Mutations in a minibinder against an MPN domain-containing protein

The target is an MPN domain-containing protein from Sphingomonadaceae.

Target sequence: MLAAWPGAAGHLAAVRAALLHCLEVGLESRPVLADYAAVVAYLRVLLAHSPREQIAMLFLDARNQLLAAEVGAPGTIDHAPFYPREILRRALELGAAGVIVGHNHPSGDLDPSAADRVVTAELAAGARALGMVVHDHLILARSGWRSMRAMGLVDP

Starting binder sequence: DLLYDEVWSTLEKYLDAQGPERFERAKRSLRRLARRSDDDDLREAIRLVLRVMDEVERERRRRRRR

Here is the predicted structure of the unmutated complex.
Amino acid sequence: MLAAWPGAAGHLAAVRAALLHCLEVGLESRPVLADYAAVVAYLRVLLAHSPREQIAMLFLDARNQLLAAEVGAPGTIDHAPFYPREILRRALELGAAGVIVGHNHPSGDLDPSAADRVVTAELAAGARALGMVVHDHLILARSGWRSMRAMGLVDP
Amino acid sequence: DLLYDEVWSTLEKYLDAQGPERFERAKRSLRRLARRSDDDDLREAIRLVLRVMDEVERERRRRRRR
Repeated sequence: MLAAWPGAAGHLAAVRAALLHCLEVGLESRPVLADYAAVVAYLRVLLAHSPREQIAMLFLDARNQLLAAEVGAPGTIDHAPFYPREILRRALELGAAGVIVGHNHPSGDLDPSAADRVVTAELAAGARALGMVVHDHLILARSGWRSMRAMGLVDP
Repeated sequence: DLLYDEVWSTLEKYLDAQGPERFERAKRSLRRLARRSDDDDLREAIRLVLRVMDEVERERRRRRRR
């Protein structure tokens, strides 16, 4: 089960769950990095409408196939709890070779914060020390998305 | 309806990126989920998504004939 099931309350939650199920099939059928648009579509449906900042993690094997998709604990209105040590611990437990992280900005602002940049650098450095790769950190909102890698903010 | 437009846009991009074969696999997976679920809201939601998937496919075929 790749996505959290939000419970069966409400029409909107059920439609979102059905849509996420559809998108998960696309993520499971080939190496995740071969279709970046599928990753972005999945994360936007998962995160973009959340009223709180949340982080999602896609853990990949050495062939970049999806091992697991997980959502971190919800944060405060302004901050997701982004803990590089916990992400890397989970990656080791799963035997992951790489990770894609994403989080949403309920405000709609797609620019990474100073805190986003710091924790991303820490995650990338820790991953490198463990022989893993942080492929990207995606910022999601209702209006769109931004890649921190494309902005030069994710060092290999 | 904002939700309908979002579902349509998402599925249209999915079909563009994944191709018709994977689109059909996703439809089959949704049908299996609906058959196994006792949740009426989820079943109705799956029917909506499947209907939009069919409409997206029909619109794509119509546009290619131009």

Nothing here is measured in a laboratory: every structure and every effect is a model's prediction.

Mutant 1. The binder receives valine in place of Ala45, a residue of its third helix that rests against target Ala14 and Val15. The mutant is predicted to bind far worse than the starting design, which remains the current lead. No reliable complex emerges. With the binder seated as it is, a branched side chain may be hard to fit against the target helix.

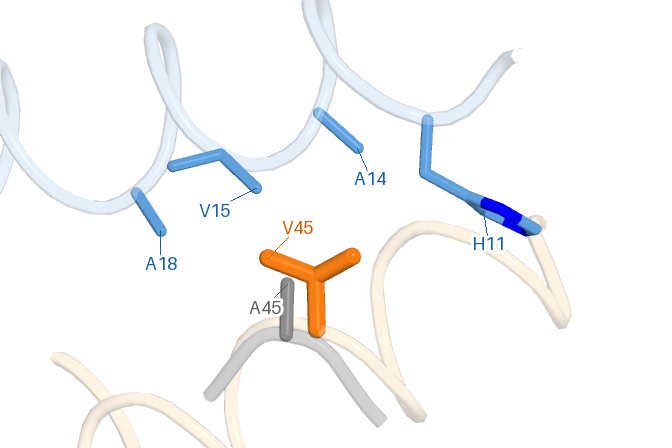
Valine (orange) in place of binder Ala45 (gray), with target His11, Ala14, Val15 and Ala18 (blue). Only one of the repeated predictions is pictured each time, with dashes for its possible hydrogen bonds; the text follows the consensus of the predictions, so the two can differ.

Mutant 2. Leucine goes in place of Val49, which lies a turn further along the binder's third helix and only grazes target Val15, Ala18 and Leu19. This mutant is predicted to bind better and becomes the current lead. Leu49 settles against target Ala18 and Leu19, and the binder shifts: its Tyr4, Val7 and Val52 meet target Trp5, while its Leu3 and Leu48 leave target Val15 and its Ala26 leaves target Cys22. The longer side chain probably reaches a nonpolar surface that valine covers poorly.

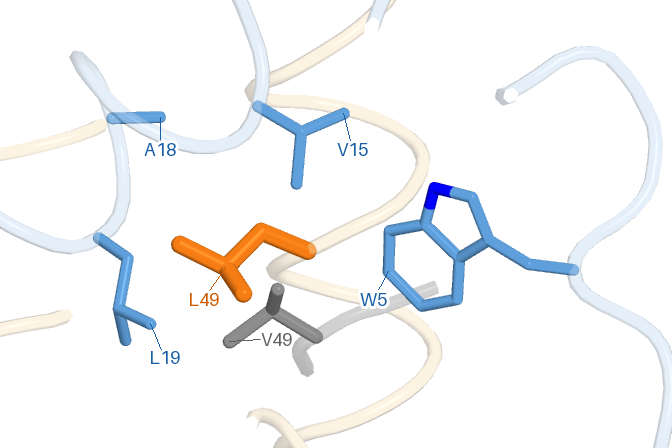
Leucine in place of binder Val49, with target Trp5, Val15, Ala18 and Leu19.

Mutant 3. The mutation is glutamate in place of Leu3, which touches target Leu12 from the start of the binder's first helix. By the model, binding is far less likely, and the current lead stands. The binder cannot be placed with confidence. Trading a nonpolar contact for a charge may be costly with these particular neighbors, which include the binder's own acidic Glu6.

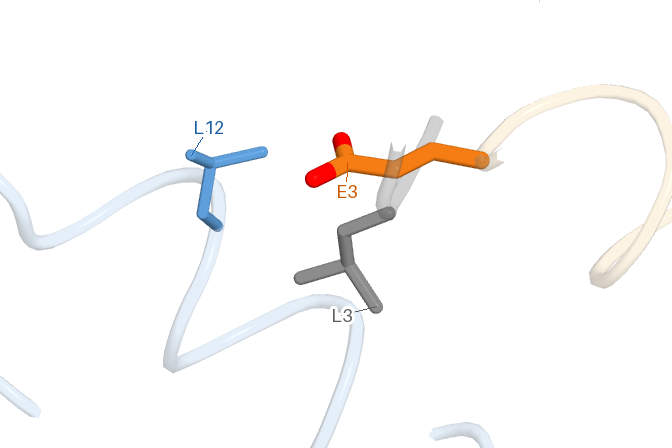
Glutamate in place of binder Leu3, with target Leu12.

Mutant 4. Glutamate is put in place of binder Ala45, whose methyl group lies against target Ala14 and Val15. The mutant is predicted to bind much worse than the current lead and is dropped. There is no dependable structure to inspect, but a carboxylate here would probably have to shed water without finding a compensating charge.

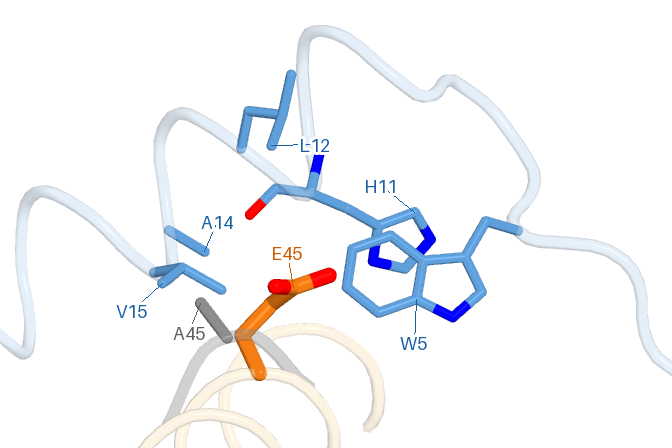
Glutamate in place of binder Ala45, with target Trp5, His11, Leu12, Ala14 and Val15.

Mutant 5. Valine in place of Ala45 is tried in the binder that now carries Leu49, where the alanine still meets target Ala14 and Val15. The model rates it far less likely to bind than the current lead, so alanine stays. No convincing arrangement is found, which suggests that the shift brought by Leu49 is not enough to accommodate valine.

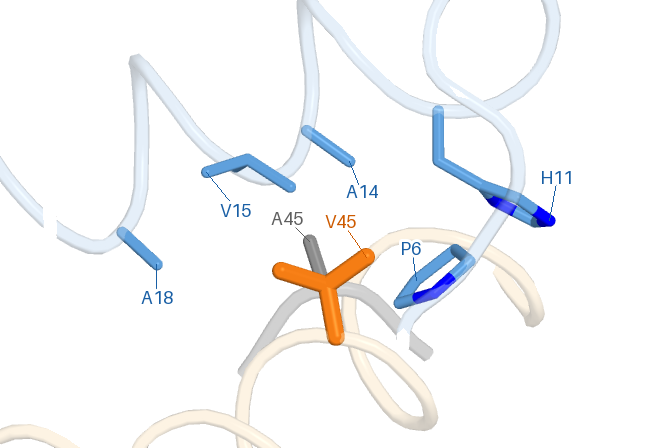
Valine in place of binder Ala45, with target Pro6, His11, Ala14, Val15 and Ala18.

Mutant 6. In the binder's second helix, aspartate stands in place of Arg22, whose positive charge lies close to that of target Arg30. Predicted binding is far worse, and the current lead is kept. Reversing the charge might be expected to create a salt bridge, yet the model finds no trustworthy complex. The contacts do not explain this, though aspartate's short reach and poor fit in helices could both contribute.

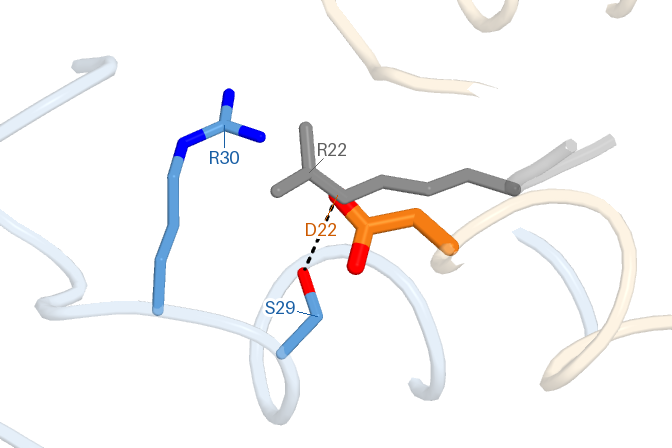
Aspartate in place of binder Arg22, with target Ser29 and Arg30.

Mutant 7. The binder takes alanine in place of Leu3, which leans on target Leu12. By the model this mutant is more likely to bind, and it becomes the current lead. Ala3 merely brushes target Trp5, while neighboring binder Tyr4 gains a contact with target Met1. The leucine contact appears dispensable, and a smaller residue may let the start of the helix settle more comfortably.

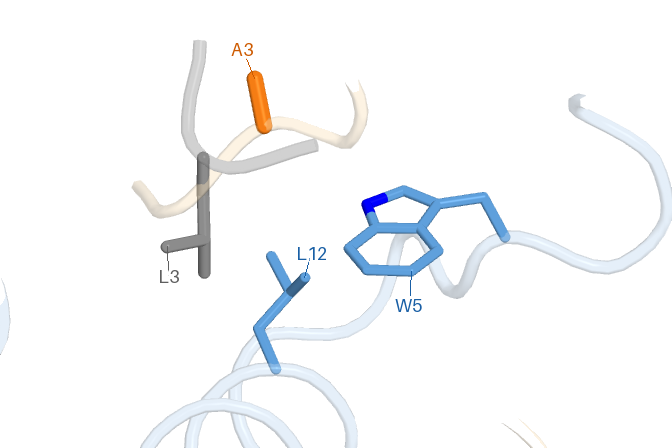
Alanine in place of binder Leu3, with target Trp5 and Leu12.

Mutant 8. With Ala3 and Leu49 both present, the binder receives valine in place of Ala45, still in contact with target Ala14 and Val15. It is predicted to bind far worse than the current lead and is set aside. Again no reliable complex forms, so trimming binder position 3 does not seem to relieve whatever hinders valine.

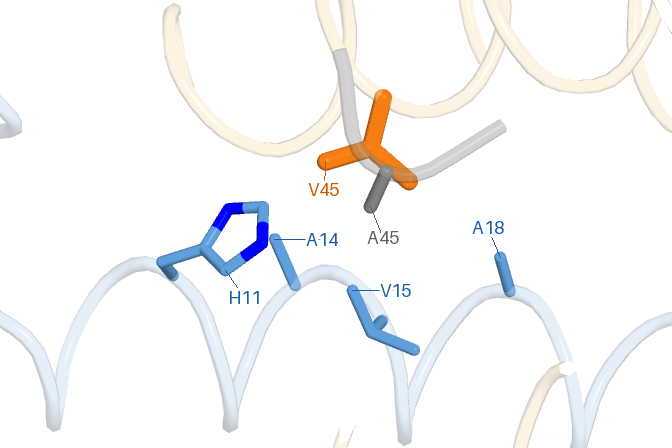
Valine in place of binder Ala45, with target His11, Ala14, Val15 and Ala18.

Mutant 9. Two binder mutations come together: methionine in place of Arg22, which sits near the like charge of target Arg30, and valine in place of Ala45, which touches target Ala14 and Val15. The double mutant is predicted to bind better and is the new current lead. Met22 lies along target Val25, Gly26 and Ser29, while Val45 adds target Trp5 and His11 to alanine's contacts. The binder shifts, bringing its Ala3, Tyr4 and Glu6 against target His49, Leu12 and Arg44, respectively, as its Asp1, Leu2 and Tyr4 leave target Leu12, Arg16 and Met1. Only Met22 separates this design from mutant 8, so methionine makes valine acceptable, perhaps because replacing repulsion with packing reseats the binder. Whether valine itself helps is unknown, since methionine is not tested alone.

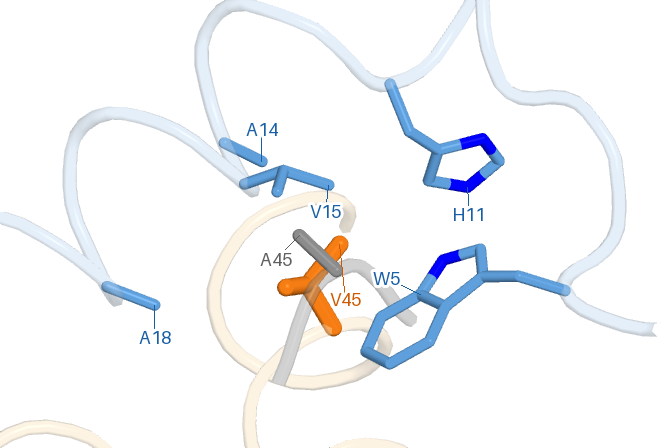
Valine in place of binder Ala45, with target Trp5, His11, Ala14, Val15 and Ala18.

Mutant 10. Proline goes in place of Glu55, which touches target Met1 from the binder's third helix. Binding is much less likely, by the model, and the current lead is unchanged. The complex cannot be modelled with confidence. Proline lacks the backbone hydrogen that a helix needs, so it probably distorts the segment carrying binder Val45, Leu49 and Val52.

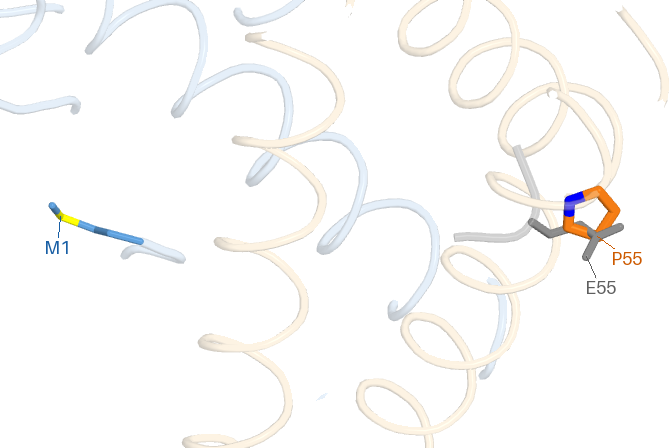
Proline in place of binder Glu55, with target Met1.

Mutant 11. The mutation is tyrosine in place of binder Val45, which nestles among target Trp5, His11, Ala14 and Val15. This mutant is predicted to bind far worse, and valine is retained. No credible placement results. A site that accepts alanine, and valine only in some settings, probably has no room for an aromatic ring.

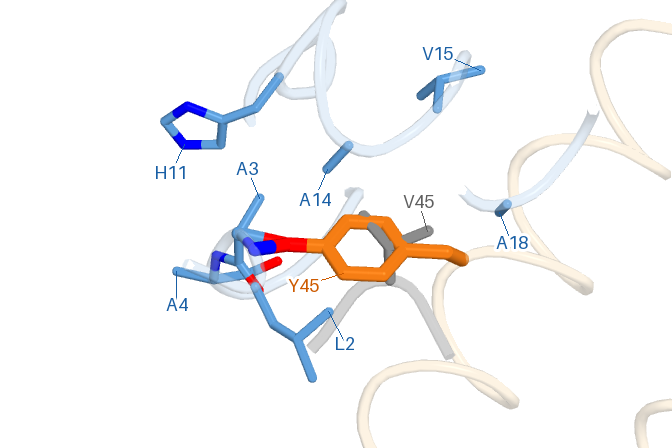
Tyrosine in place of binder Val45, with target residues including Leu2, His11, Ala14, Val15 and Ala18.

Mutant 12. Tryptophan is put in place of binder Glu55, the neighbor of target Met1. The model makes it far less likely to bind than the current lead, and it is discarded. Trp55 finds no lasting partner, and binder Trp8, Leu11 and Leu15 all lose contact with target Leu2. The bulky ring may dislodge the target's N-terminal segment, which would explain losses on a different binder helix.

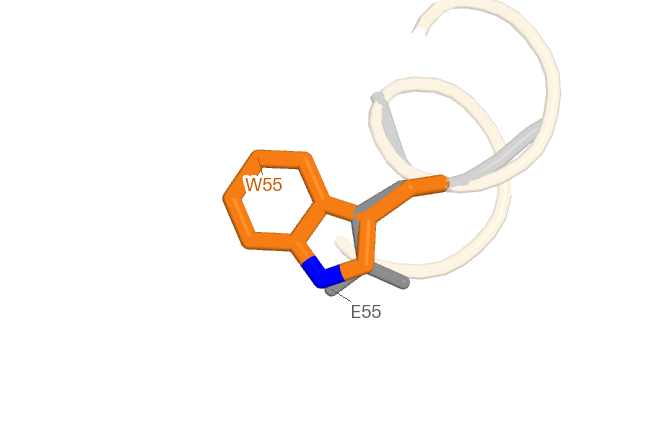
Tryptophan in place of binder Glu55, with the old binder laid onto the new pose and no target residue near enough to draw.

Mutant 13. The binder receives phenylalanine in place of Val7 and tyrosine in place of Ser29. Val7, in the first helix, fits against target Leu12, Val15 and Arg16; Ser29, in the second, touches target His21 and hydrogen bonds to it. Predicted binding is much worse than for the current lead, and neither mutation is kept. No dependable complex is obtained. Either ring could crowd a close fit, and tyrosine could disrupt the hydrogen bonding, but their effects cannot be separated.

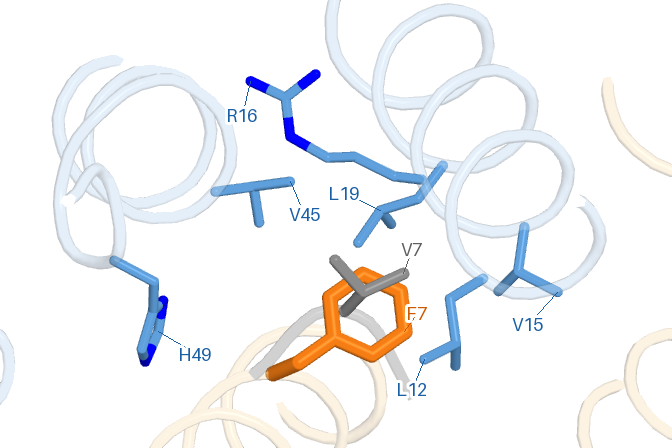
Phenylalanine in place of binder Val7, with target Leu12, Val15, Arg16, Leu19, Val45 and His49.

Mutant 14. The binder's first helix takes glutamate in place of Ala3 and leucine in place of Glu6. Ala3 touches target His49; Glu6 lies against target Arg44, Val45 and His49, with a salt bridge to the arginine and a hydrogen bond to the histidine. The pair is predicted to bind better, and both mutations pass into the current lead. Glu3 contacts target Leu12 and His49 and forms a salt bridge with target Arg16. Leu6 stays against target Arg44 and Val45, while binder Tyr14 loses target Leu23. The new salt bridge and nonpolar packing may outweigh the lost polar bonds, though neither mutation can be credited alone. Unlike in mutant 3, Glu3 now sits in a reseated binder with no acid at position 6, which may explain the different result.

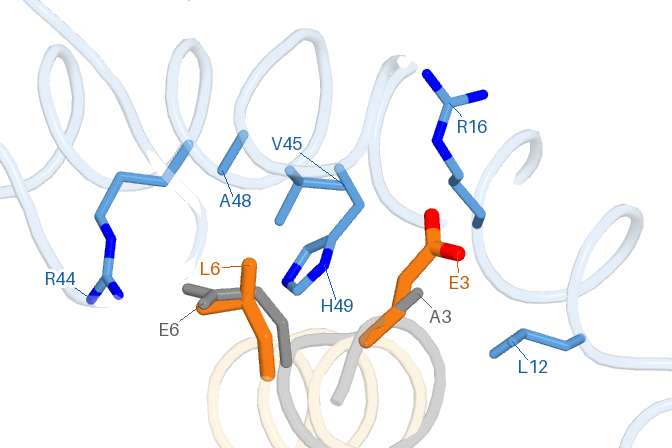
Glutamate in place of binder Ala3 and leucine in place of binder Glu6, with target Leu12, Arg16, Arg44, Val45, Ala48 and His49.

Mutant 15. Leucine stands in place of Thr10, which touches target Leu19 and Val45 from the binder's first helix. The mutant is less likely to bind, by the model, so the current lead keeps threonine. Leu10 contacts target Ala41 and Val45 but gives up target Leu19, and binder Leu6 loses target Val45. The compact threonine seems better shaped to bridge the two target helices.

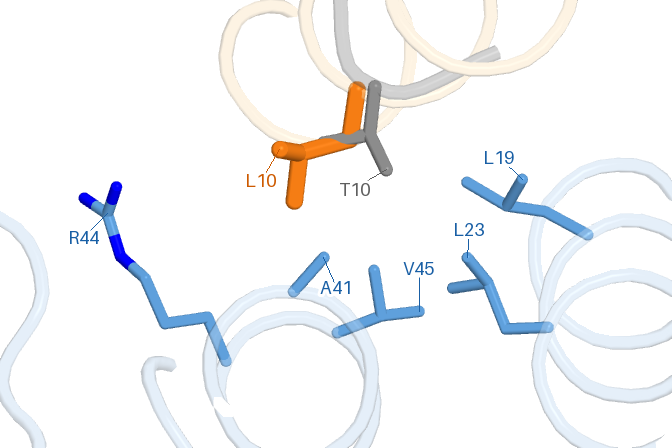
Leucine in place of binder Thr10, with target Leu19, Leu23, Ala41, Arg44 and Val45.

Mutant 16. Lysine goes in place of binder Leu49, which by now rests on target Trp5. The mutant is predicted to bind far worse than the current lead and is not carried forward. The model settles on no reliable arrangement, plausibly because lysine brings a charge into a sheltered nonpolar region.

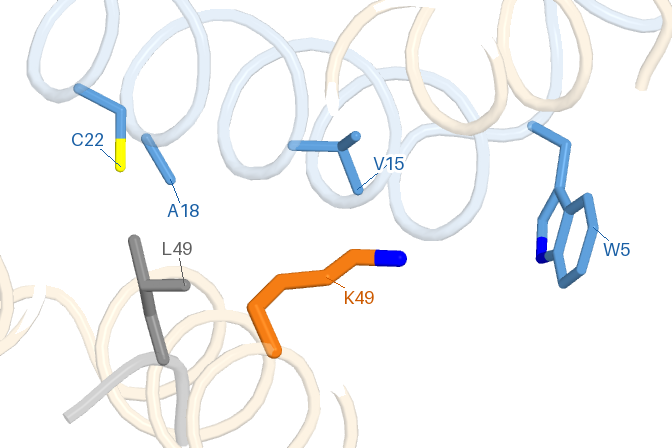
Lysine in place of binder Leu49, with target Trp5, Val15, Ala18 and Cys22.

Mutant 17. The binder takes threonine in place of Val7, which sits against target Leu12, Val15 and Arg16. By the model, binding becomes far less likely, and the current lead stands. No confident complex remains. Threonine is nearly the same shape as valine, so the likely cost is burying a hydroxyl group where a methyl group used to be.

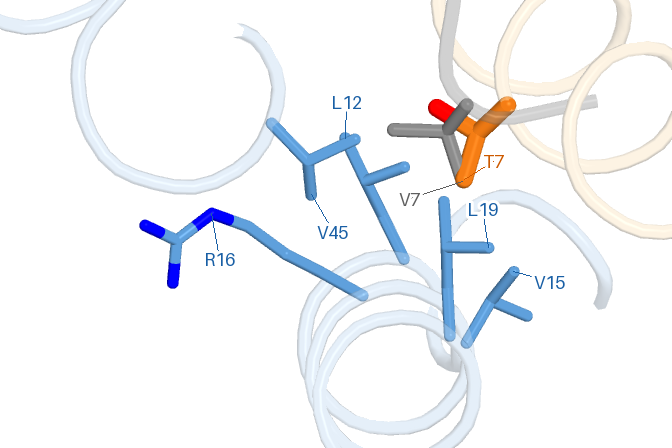
Threonine in place of binder Val7, with target Leu12, Val15, Arg16, Leu19 and Val45.

The best design overall is mutant 14, which differs from the start by Glu3, Leu6, Met22, Val45 and Leu49. It is predicted to bind far better than the starting design, with a confidently modelled interface.

Final binder sequence: DLEYDLVWSTLEKYLDAQGPEMFERAKRSLRRLARRSDDDDLREVIRLLLRVMDEVERERRRRRRR

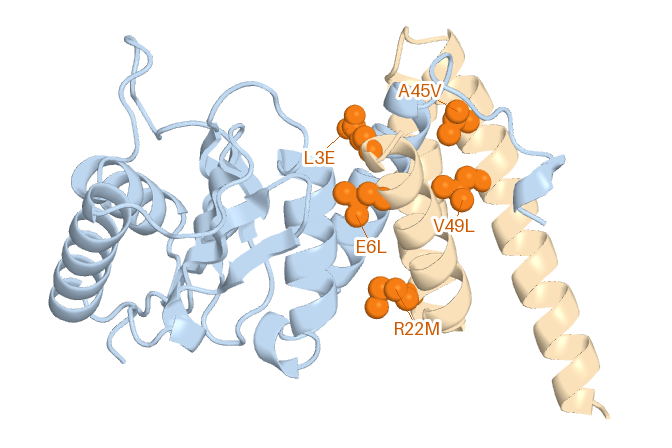
The whole final complex, with the target pale blue, the binder pale orange and the side chains that differ from the start as orange spheres.

The predictions favor a binder that covers the target's N-terminal segment and the following helix with closely fitted nonpolar side chains. Binder Val7 meets target Leu12 and Val15; binder Val45, Leu48, Leu49 and Val52 gather around target Trp5; and binder Trp8, Leu11 and Leu15 hold target Leu2. Among the residues tried, valine suits position 7 and leucine position 49. Position 45 needs a small side chain, with valine accepted only alongside Met22.

Around this core, the favored binder has methionine at position 22 against target Val25 and Ser29, and a compact threonine at position 10. It keeps its own Ser29 hydrogen bonded to target His21, and pairs Glu3, facing target Arg16, with Leu6.

The predictions disfavor polar or charged groups in the binder's core (Thr7, Glu45, Lys49), aspartate at position 22, large rings at 45 or 55 or at 7 and 29 together, and proline within the third helix. They also depend on context: a residue rejected in one design can belong to a better one once other positions change.